# Side chains at the interface of a cupin minibinder

The surface this binder covers is a stretch of strands and neighboring loops, where aromatic rings and prolines lie among charged and polar side chains. It belongs to a cupin domain-containing protein from a Deltaproteobacteria bacterium. The binder is a 63-residue miniprotein with three helices. All structures and binding effects described here are computed, not measured.

Target sequence: MVKYLVEQEVKGDVFPEPFARTIKHLASPQTLGTQKIWLGIDEIQPHNSSNGHAHGGQEEVFFFLSGQGQVKLNEEEIEVGPGYCVFCPMGSFHQVINPGETILRFVAVVSPPFTPEGFGSSHGKTRKG

Starting binder: MTKEEMLKIYEELNKADSKKEIYELASEKFGLDVDKDMPGIKHLDQPSNSDLALLVAAAISKQ

The two are predicted to dock like this:
């Protein structure tokens, strides 16, 4: 039996200024039953950004679908737009910034996926994400 | 409360090692009971710890 979602039917989680964005959880242990991958859609409102943070034990990939923006990765920054694919290694600080007037829309992939507890008996280091 | 003040609360909550710790800090340090003061939070799809810390900080800043 094929498991699937239709992205436009997913409501998503909505977050406040200055980090106003919608995050749609598409593939996860709680949705499609993936074991090692989280995949979702992130839509950042004009003049907003993601919360900047580091993933201690997670790696993340962004794939940009529409809009124009910037990714800060540690001390580096690049301009991004449709077709850009950006890898954020474990332990890196990253922030996606939408300075423009249209929604910045991209796929995010995270491994390992988010958990209900947010933390387990991991490596004694603070992890966010 | 200002955006800068909310962000300081967010940064403190974002240091937590679990969602349980975020809820405990909200209650003990900032007087916000997530179950009572944020009834919509249980409808979210497993937010990251940082996203949860953000929502809680925003709620605290409106008190």
């Amino acid at each position: 039996m094929v498991k699937y979602l239709v992205e436009q039917e997913v409501k998503g989680d909505v977050f406040p200024e200055p980090f106003a964005r919608t995050i749609k959880h598409l593939a996860s242990p709680q949705t499609l039953g993936t074991q090692k991958i989280w995949l979702g859609i992130d839509e950042i409102q004009p003049h907003n950004s993601s919360n900047g943070h580091a993933h201690g034990g997670q790696e993340e990939v962004f794939f940009f679908l529409s809009g124009q923006g910037q990714v800060k990765l540690n001390e580096e920054e690049i301009e991004v737009g449709p077709g850009y694919c950006v890898f954020c290694p474990m332990g890196s600080f990253h922030q996606v910034i939408n300075p423009g007037e249209t929604i910045l829309r991209f796929v995010a992939v995270v491994s390992p996926p988010f958990t209900p507890e947010g933390f387990g008996s991991s490596h004694g280091k603070t992890r966010k994400g | 409360m200002t955006k800068e003040e909310m962000l300081k609360i967010y940064e403190e909550l974002n240091k937590a090692d679990s969602k349980k710790e975020i809820y405990e800090l909200a209650s003990e340090k900032f007087g916000l009971d997530v179950d009572k003061d944020m009834p919509g939070i249980k409808h979210l799809d497993q937010p990251s710890n940082s996203d949860l810390a953000l929502l809680v900080a925003a709620a605290i800043s409106k008190q």

Each design makes substitutions in the best binder so far, called the template, and is compared with it. The starting binder is the first template.

## Design 1: Tyr10Phe + Ala16Ile + Asp51Leu

Binder Tyr10 rests against target Asn51, and Ala16 has no consistent partner. Binder Asp51, in helix 3, touches target Phe15, forms a salt bridge with Arg21 and hydrogen-bonds to Asn51. What happens when all three become more hydrophobic?

Prediction: A large loss of affinity, with no reliable bound arrangement. Removing the aspartate's polar interactions is a plausible cause, though this design cannot separate the substitutions.

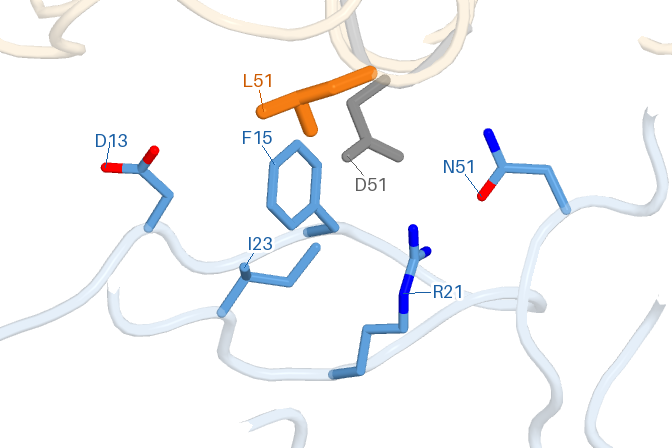
Asp51Leu overlaid on the template's pose near target Phe15, Arg21 and Asn51, with the old side chain gray, the new one orange and target residues blue. In every panel, a dashed line is a polar contact in that particular model; the text follows the consensus of the predictions, so the two can differ.

## Design 2: Lys3Arg

Binder Lys3, in helix 1, lies against target Pro18. Does a different positive side chain matter?

Prediction: Affinity is essentially unchanged, and the template stays. Arginine forms a salt bridge with target Glu17 in place of the proline contact, apparently an even trade.

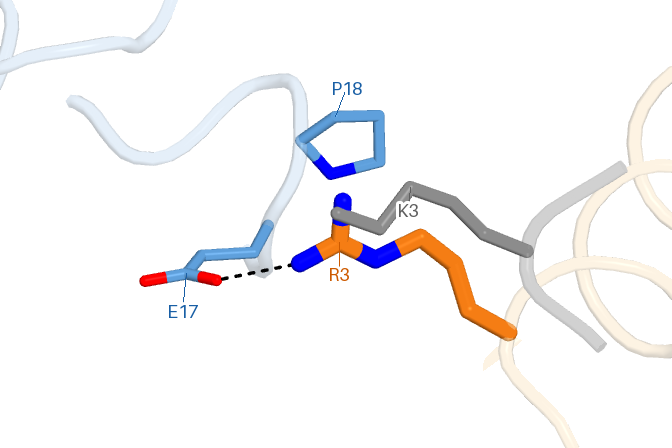
Lys3Arg with target Glu17 and Pro18.

## Design 3: Asn14Glu + Asp17Asn + Asp45Lys

Binder Asn14 grazes target His53 and Lys128, while Asp17 grazes Gly118 and Phe119. Binder loop residue Asp45 lies against target His25 and hydrogen-bonds to it through the backbone. How does rearranging these charges affect binding?

Prediction: The combination is predicted to impair binding, and the binder's placement becomes uncertain. Charge reversal beside His25 may be responsible, but it is not tested alone.

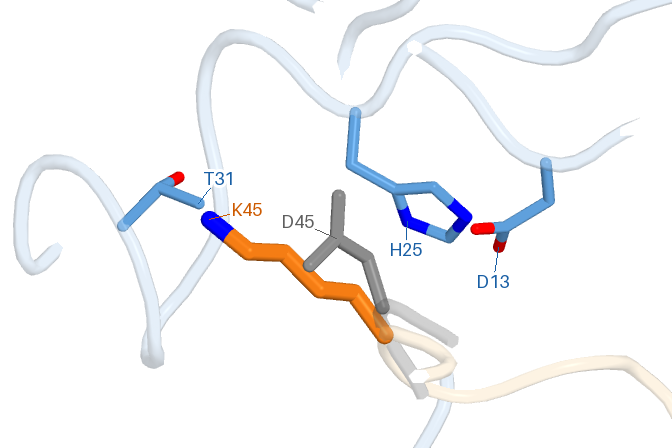
Asp45Lys with target Asp13, His25 and Thr31.

## Design 4: Asp17Gln + Leu54Thr + Leu55Met

Binder Asp17 is peripheral. In helix 3, Leu54 sits against target Phe15, Pro16 and Phe19, and Leu55 also meets Phe15. What follows from replacing all three?

Prediction: Predicted affinity is much lower, and no dependable complex emerges. Threonine is shorter and more polar than leucine, so it probably covers the rings poorly, although the other substitutions may contribute.

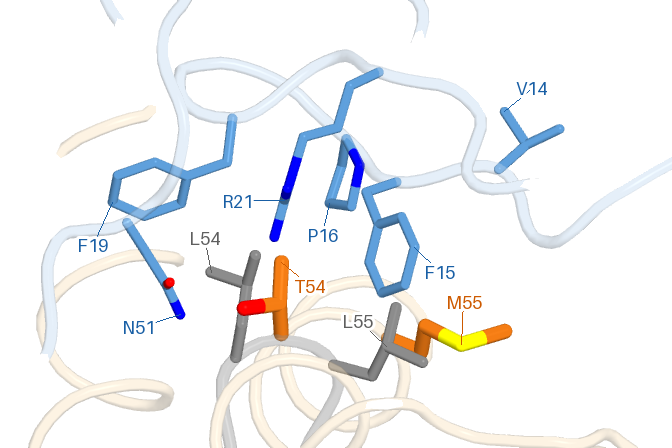
Leu54Thr and Leu55Met with target Phe15, Pro16 and Phe19.

## Design 5: Lys19Ser

Binder Lys19, in helix 2, hydrogen-bonds to the backbone of target Thr115 and lies along Glu117 and Gly118. Its own backbone also bonds to that of Glu117. How does a short polar residue compare?

Prediction: A loss of affinity, without a well-defined binding position. Serine probably cannot span the distance to the target backbone that lysine reaches.

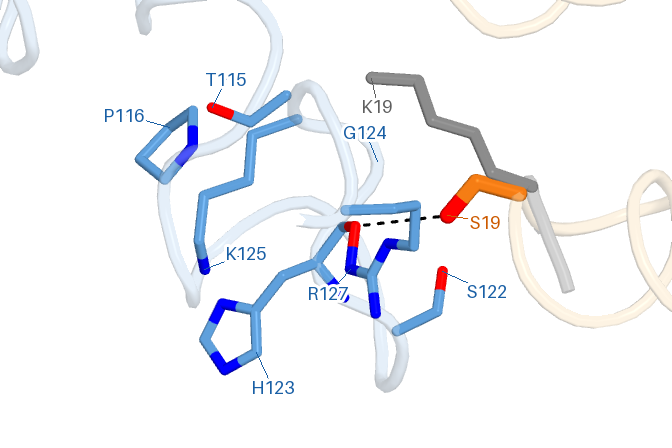
Lys19Ser with target Thr115, Pro116 and nearby residues.

## Design 6: Leu54Glu

Binder Leu54 covers target Phe15, Pro16 and Phe19, not far from Arg21. What does an acidic side chain do here?

Prediction: Glutamate is predicted to impair binding, and the modelled complex is unreliable. Burying a charge against nonpolar rings likely costs more than any attraction to the arginine returns.

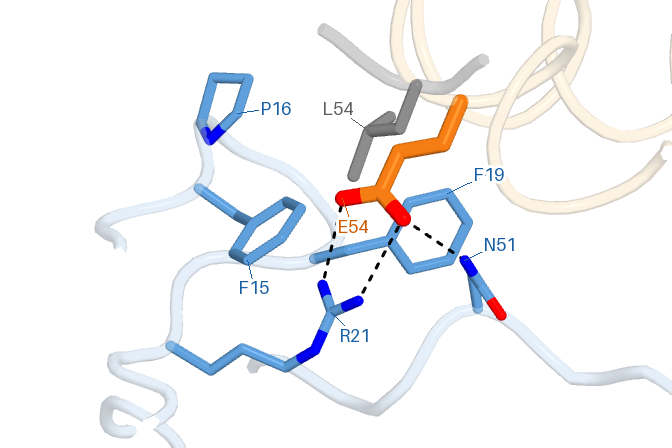
Leu54Glu with target Phe15, Pro16, Phe19 and Arg21.

## Design 7: Leu54Gln

Glutamine resembles glutamate but is uncharged. How does it fare in place of binder Leu54, against the same target rings?

Prediction: Predicted affinity is again lower, with no settled placement. Charge alone therefore seems not to be the problem: this patch appears to need a nonpolar partner.

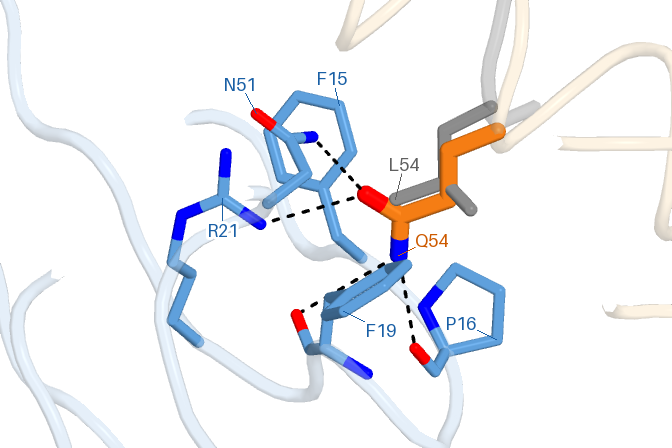
Leu54Gln with target Phe15, Pro16 and Phe19.

## Design 8: Lys3Val + Leu13Arg + Asp51Asn

Binder Lys3 touches target Pro18, Leu13 has no regular contact, and Asp51 meets target Phe15, Arg21 and Asn51. What is the effect of moving a positive charge along helix 1 while neutralizing the aspartate?

Prediction: Affinity falls sharply, and the binder cannot be placed with confidence. Asparagine can hydrogen-bond but cannot form a salt bridge with Arg21. That may matter, as may either change in helix 1.

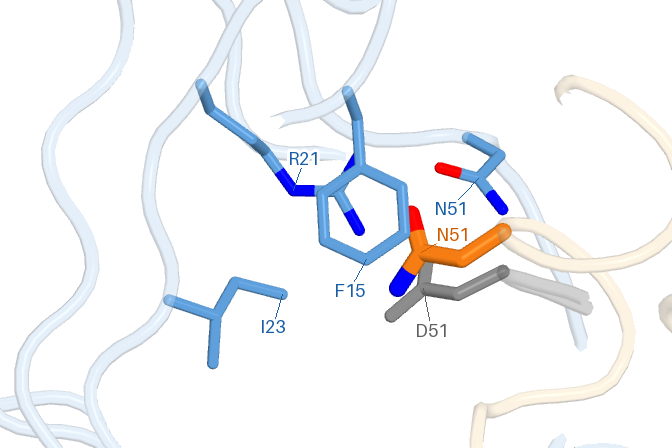
Asp51Asn overlaid on the template's pose near target Phe15, Arg21 and Asn51.

## Design 9: Asp51Leu

Binder Asp51 has both a nonpolar neighbor, target Phe15, and polar partners, target Arg21 and Asn51. What does leucine do on its own?

Prediction: A large loss, again without a trustworthy complex. This substitution is enough to account for the result of design 1. Leucine might suit the phenylalanine, but it presumably leaves the polar partners unsatisfied.

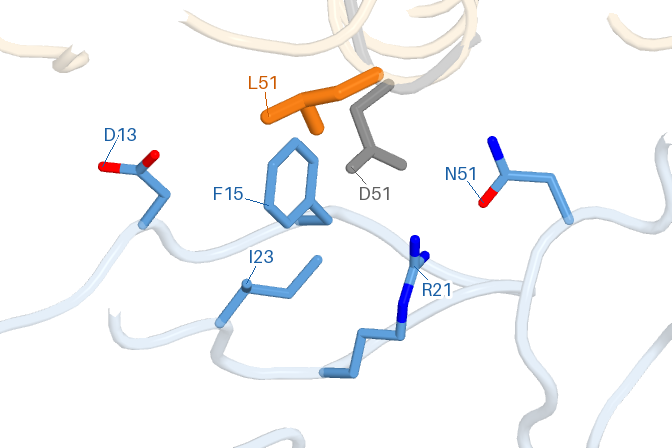
Asp51Leu overlaid on the template's pose near target Phe15, Arg21 and Asn51.

## Design 10: Lys3Met

Binder Lys3 leans on target Pro18. How does a similarly long but nonpolar side chain behave?

Prediction: Methionine is predicted to impair binding severely, leaving the binding position unresolved. A polar tip may be useful near target Glu17, but the original contact does not explain so large an effect.

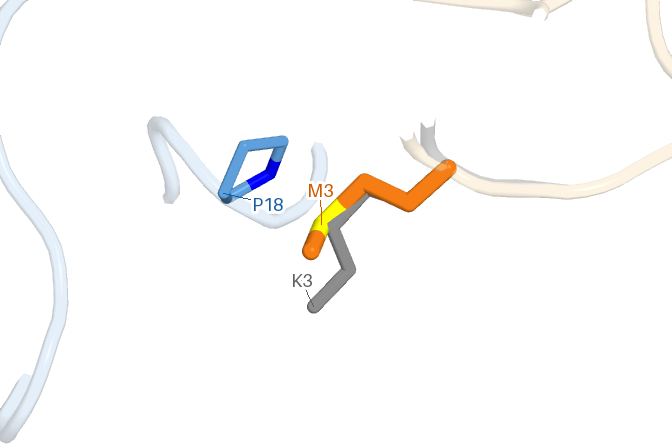
Lys3Met overlaid on the template's pose near target Pro18.

## Design 11: Lys3Arg + Asn14Asp + Ile41Asn

Binder Lys3 contacts target Pro18, Asn14 only brushes His53 and Lys128, and loop residue Ile41 has no lasting contact. What do these substitutions do together?

Prediction: A gain in affinity, making this the new template. Arg3 lies against target Glu17 and Pro18 and forms a salt bridge with Glu17, while Asp14 and Asn41 have no stable partners.

The binder also shifts. Its Asp45 now rests on target Pro116 instead of His25, and its Leu55 gains contact with Asp13. Binder Leu44 leaves target Asp13, and Gln46 leaves Pro116. Since Lys3Arg alone was neutral, the other substitutions probably contribute, but their shares are unknown.

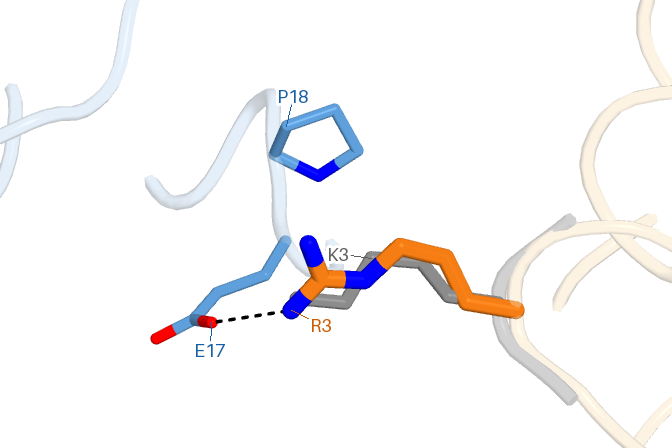
Lys3Arg with target Glu17 and Pro18, the old binder overlaid on the new pose.

## Design 12: Ser48Pro

Binder Ser48, in the loop leading into helix 3, touches target Phe114. What does a rigid proline do here?

Prediction: Predicted affinity is lower, so the template stays. The Phe114 contact survives and offers no explanation. Proline may restrict the loop unfavorably or remove useful hydrogen bonding within the binder.

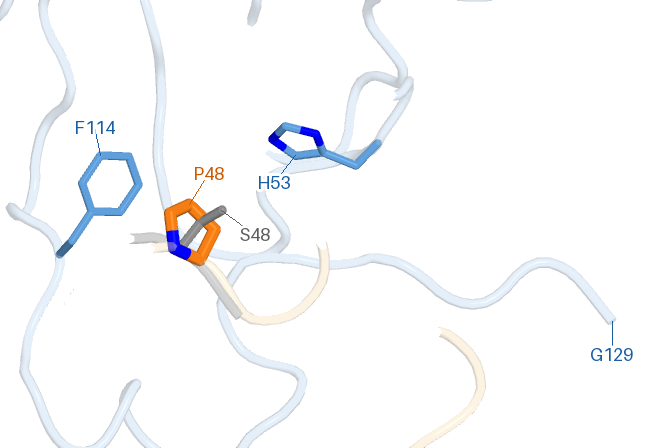
Ser48Pro with target His53 and Phe114.

## Design 13: Pro47Leu

In the same binder loop, Pro47 only skims target Asp13 and His25. How does a longer nonpolar side chain compare?

Prediction: Leucine is predicted to improve binding greatly, and this design becomes the template. Leu47 settles against target Ile23 and His25. Binder His43 also gains contact with His25 and Asp13, hydrogen-bonding to the latter, while Arg3 leaves target Pro18. Leucine likely reaches strand surface that proline left uncovered, and a freer backbone may help the loop fit.

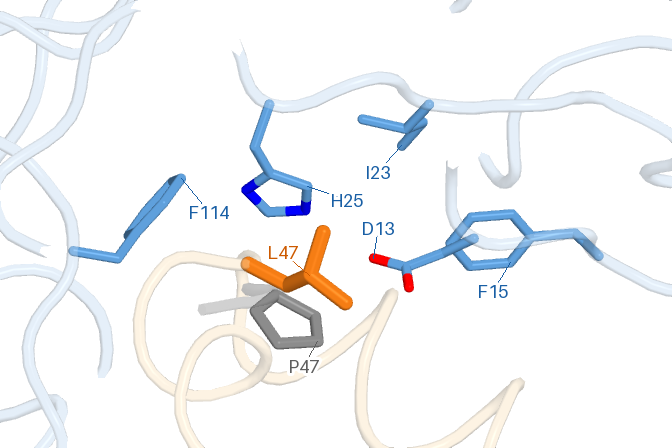
Pro47Leu with target Asp13, Ile23 and His25.

## Design 14: Lys19Arg

In the current template, binder Lys19 hydrogen-bonds to the backbone of target Thr115 and rests on Pro116. What happens if the charge stays but the shape changes?

Prediction: A large loss, and the substitution is dropped. Arg19 merely brushes target Pro116 and Glu117, without the hydrogen bond. Binder Leu47 loses target Ile23 and His25, and Gln46 loses Pro29, although Tyr10 gains Phe19. Taken with the serine result, this suggests that lysine's reach and compact tip matter, beyond its charge.

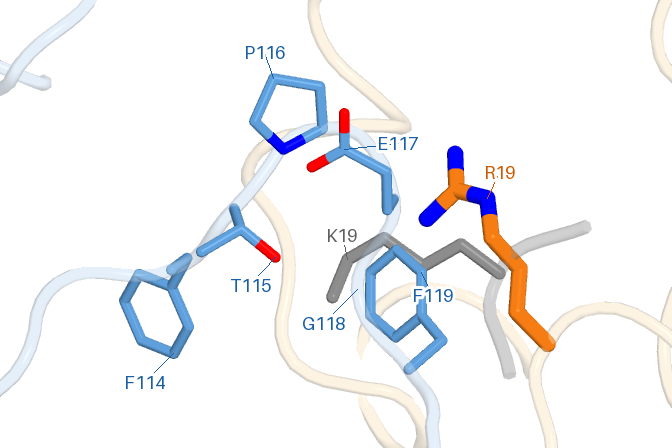
Lys19Arg with target Thr115, Pro116 and Glu117.

## Design 15: Gln46Asp

Binder loop residue Gln46 lies against target Pro29 and Gln30. What does a shorter, acidic residue change?

Prediction: Affinity is about the same, so Gln46 is retained. Aspartate hydrogen-bonds to target Ser28 and Gln30 and touches Trp38. Binder Asp14 and Asn41 gain hydrogen bonds to target His53 and Asp13, respectively. However, binder His43 exchanges target Asp13 for Thr31, and Leu47 loses Ile23. The gains and losses appear to cancel.

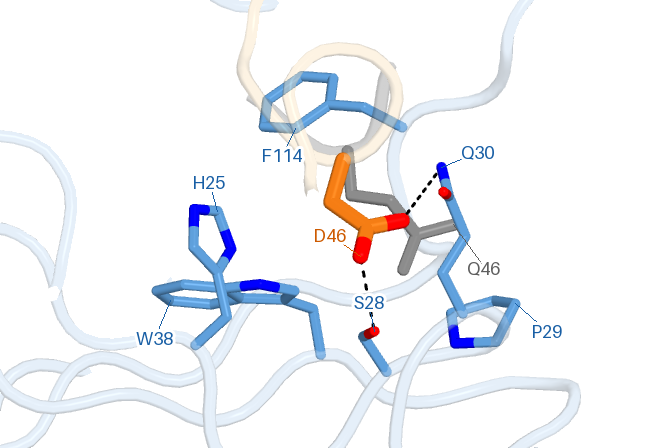
Gln46Asp with target Ser28, Pro29, Gln30 and Trp38.

## Design 16: Tyr10Phe + Ala16Ser + Lys19Ala

Binder Tyr10 now hydrogen-bonds to target Asn51, and Ala16 grazes Arg127. Binder Lys19 engages the target's Thr115 backbone and Pro116. What results from changing all three?

Prediction: Predicted affinity is far lower, with no credible bound structure. The tyrosine hydroxyl and lysine amine are both gone. Losing the lysine fits the earlier results at that position, but the individual effects cannot be separated.

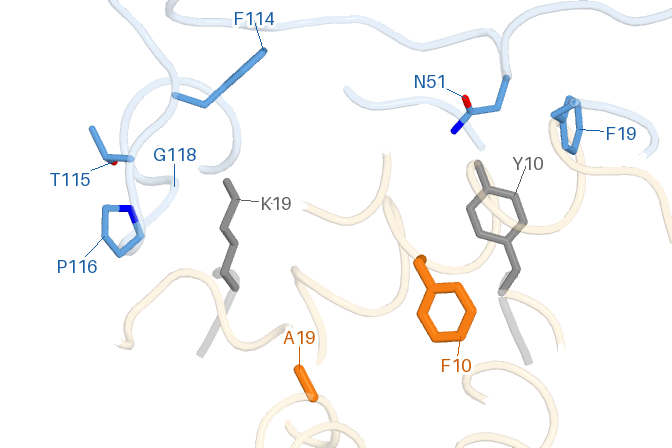
Lys19Ala and Tyr10Phe overlaid on the template's pose near target Asn51, Thr115 and Pro116.

## Design 17: Arg3Ile + Asp14Ser + Asp17Glu

Binder Arg3 forms a salt bridge with target Glu17. In this template, binder Asp14 has a salt bridge and a backbone hydrogen bond to target Arg127, while Asp17 skims Glu117, Gly118 and Ser122. How does this set of substitutions fare?

Prediction: A large loss, leaving the template in place. Binder Ile3 and Glu17 make only glancing contacts, and Ser14 has no consistent partner. Binder His43 loses target Asp13 and Gln46 loses Pro29, though Asp51 regains its hydrogen bond to target Asn51. The missing salt bridges may contribute, as may the nonpolar residue at position 3.

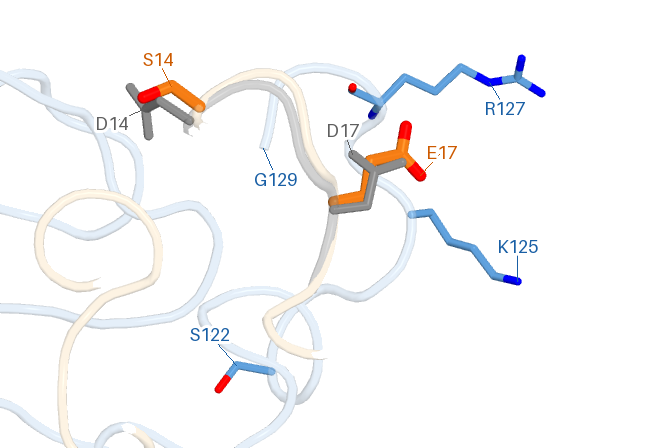
Asp17Glu and Asp14Ser with target Ser122, Lys125 and Arg127.

## Design 18: Asp35Lys

Binder Asp35 sits in a loop with no sustained target contact. Does reversing its charge matter?

Prediction: The reversal is predicted to improve binding and joins the template. Lys35 makes no steady contact either. Binder Asn41 gains a hydrogen bond to target Asp13, His43 moves from Asp13 to hydrogen-bond with Gln30, and Gln46 leaves Pro29. The effect seems indirect, perhaps through loop shape or overall charge, and the contacts do not establish a cause.

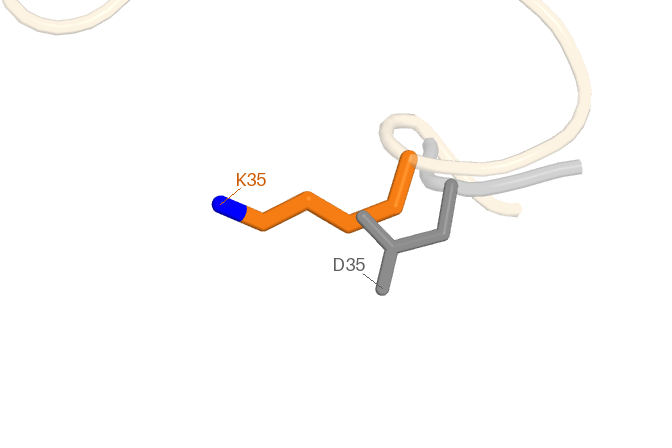
Asp35Lys, with no target residue close enough to be drawn.

## Design 19: Arg3Gln

Binder Arg3 lies against target Glu17 and forms a salt bridge with it. What does a neutral polar residue do instead?

Prediction: There is no appreciable change in affinity, and Arg3 stays. Glutamine rests on target Pro18, and binder Leu47 regains Ile23. The salt bridge thus appears dispensable. Across the variants at position 3, polarity fits the results better than charge does.

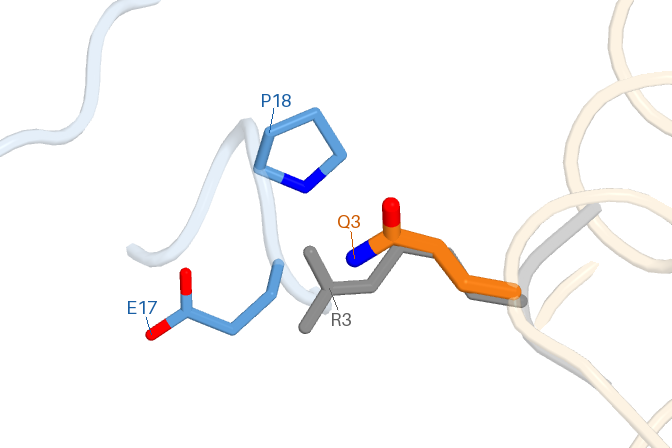
Arg3Gln with target Glu17 and Pro18.

## The resulting binder

Design 18 is the best overall, carrying Lys3Arg + Asn14Asp + Asp35Lys + Ile41Asn + Pro47Leu. Its predicted affinity is much higher than that of the starting binder, and its interface is modelled with confidence.

Final binder: MTREEMLKIYEELDKADSKKEIYELASEKFGLDVKKDMPGNKHLDQLSNSDLALLVAAAISKQ

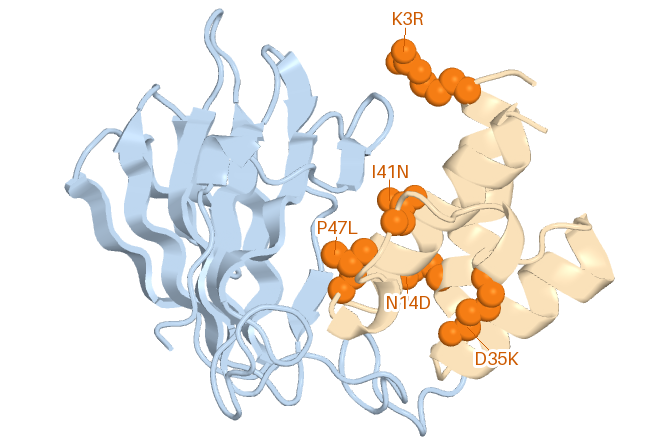
The final complex, with the target pale blue, the binder pale orange and side chains that differ from the start as orange spheres.

## What this target wants from a binder

The predictions favor nonpolar cover for target Phe15, Pro16 and Phe19, supplied by binder Leu54 with Leu55, Met6 and Ala58 alongside. Next to that patch, they favor aspartate at binder position 51, paired with target Arg21. Position 19 is best served by lysine, reaching the backbone of target Thr115.

In the binder loop, leucine at position 47, against target His25, gives the clearest predicted gain from a single substitution. Position 46 accepts glutamine or aspartate near target Ser28 and Gln30. Position 3 tolerates the long polar residues lysine, arginine and glutamine. Lysine is preferred to aspartate at position 35, although it lies outside the interface.

The predictions argue against polar residues at binder position 54, leucine at 51, serine or arginine at 19, proline at 48 and methionine at 3. Even a replacement that keeps the charge or the length can bring a large predicted loss on this surface.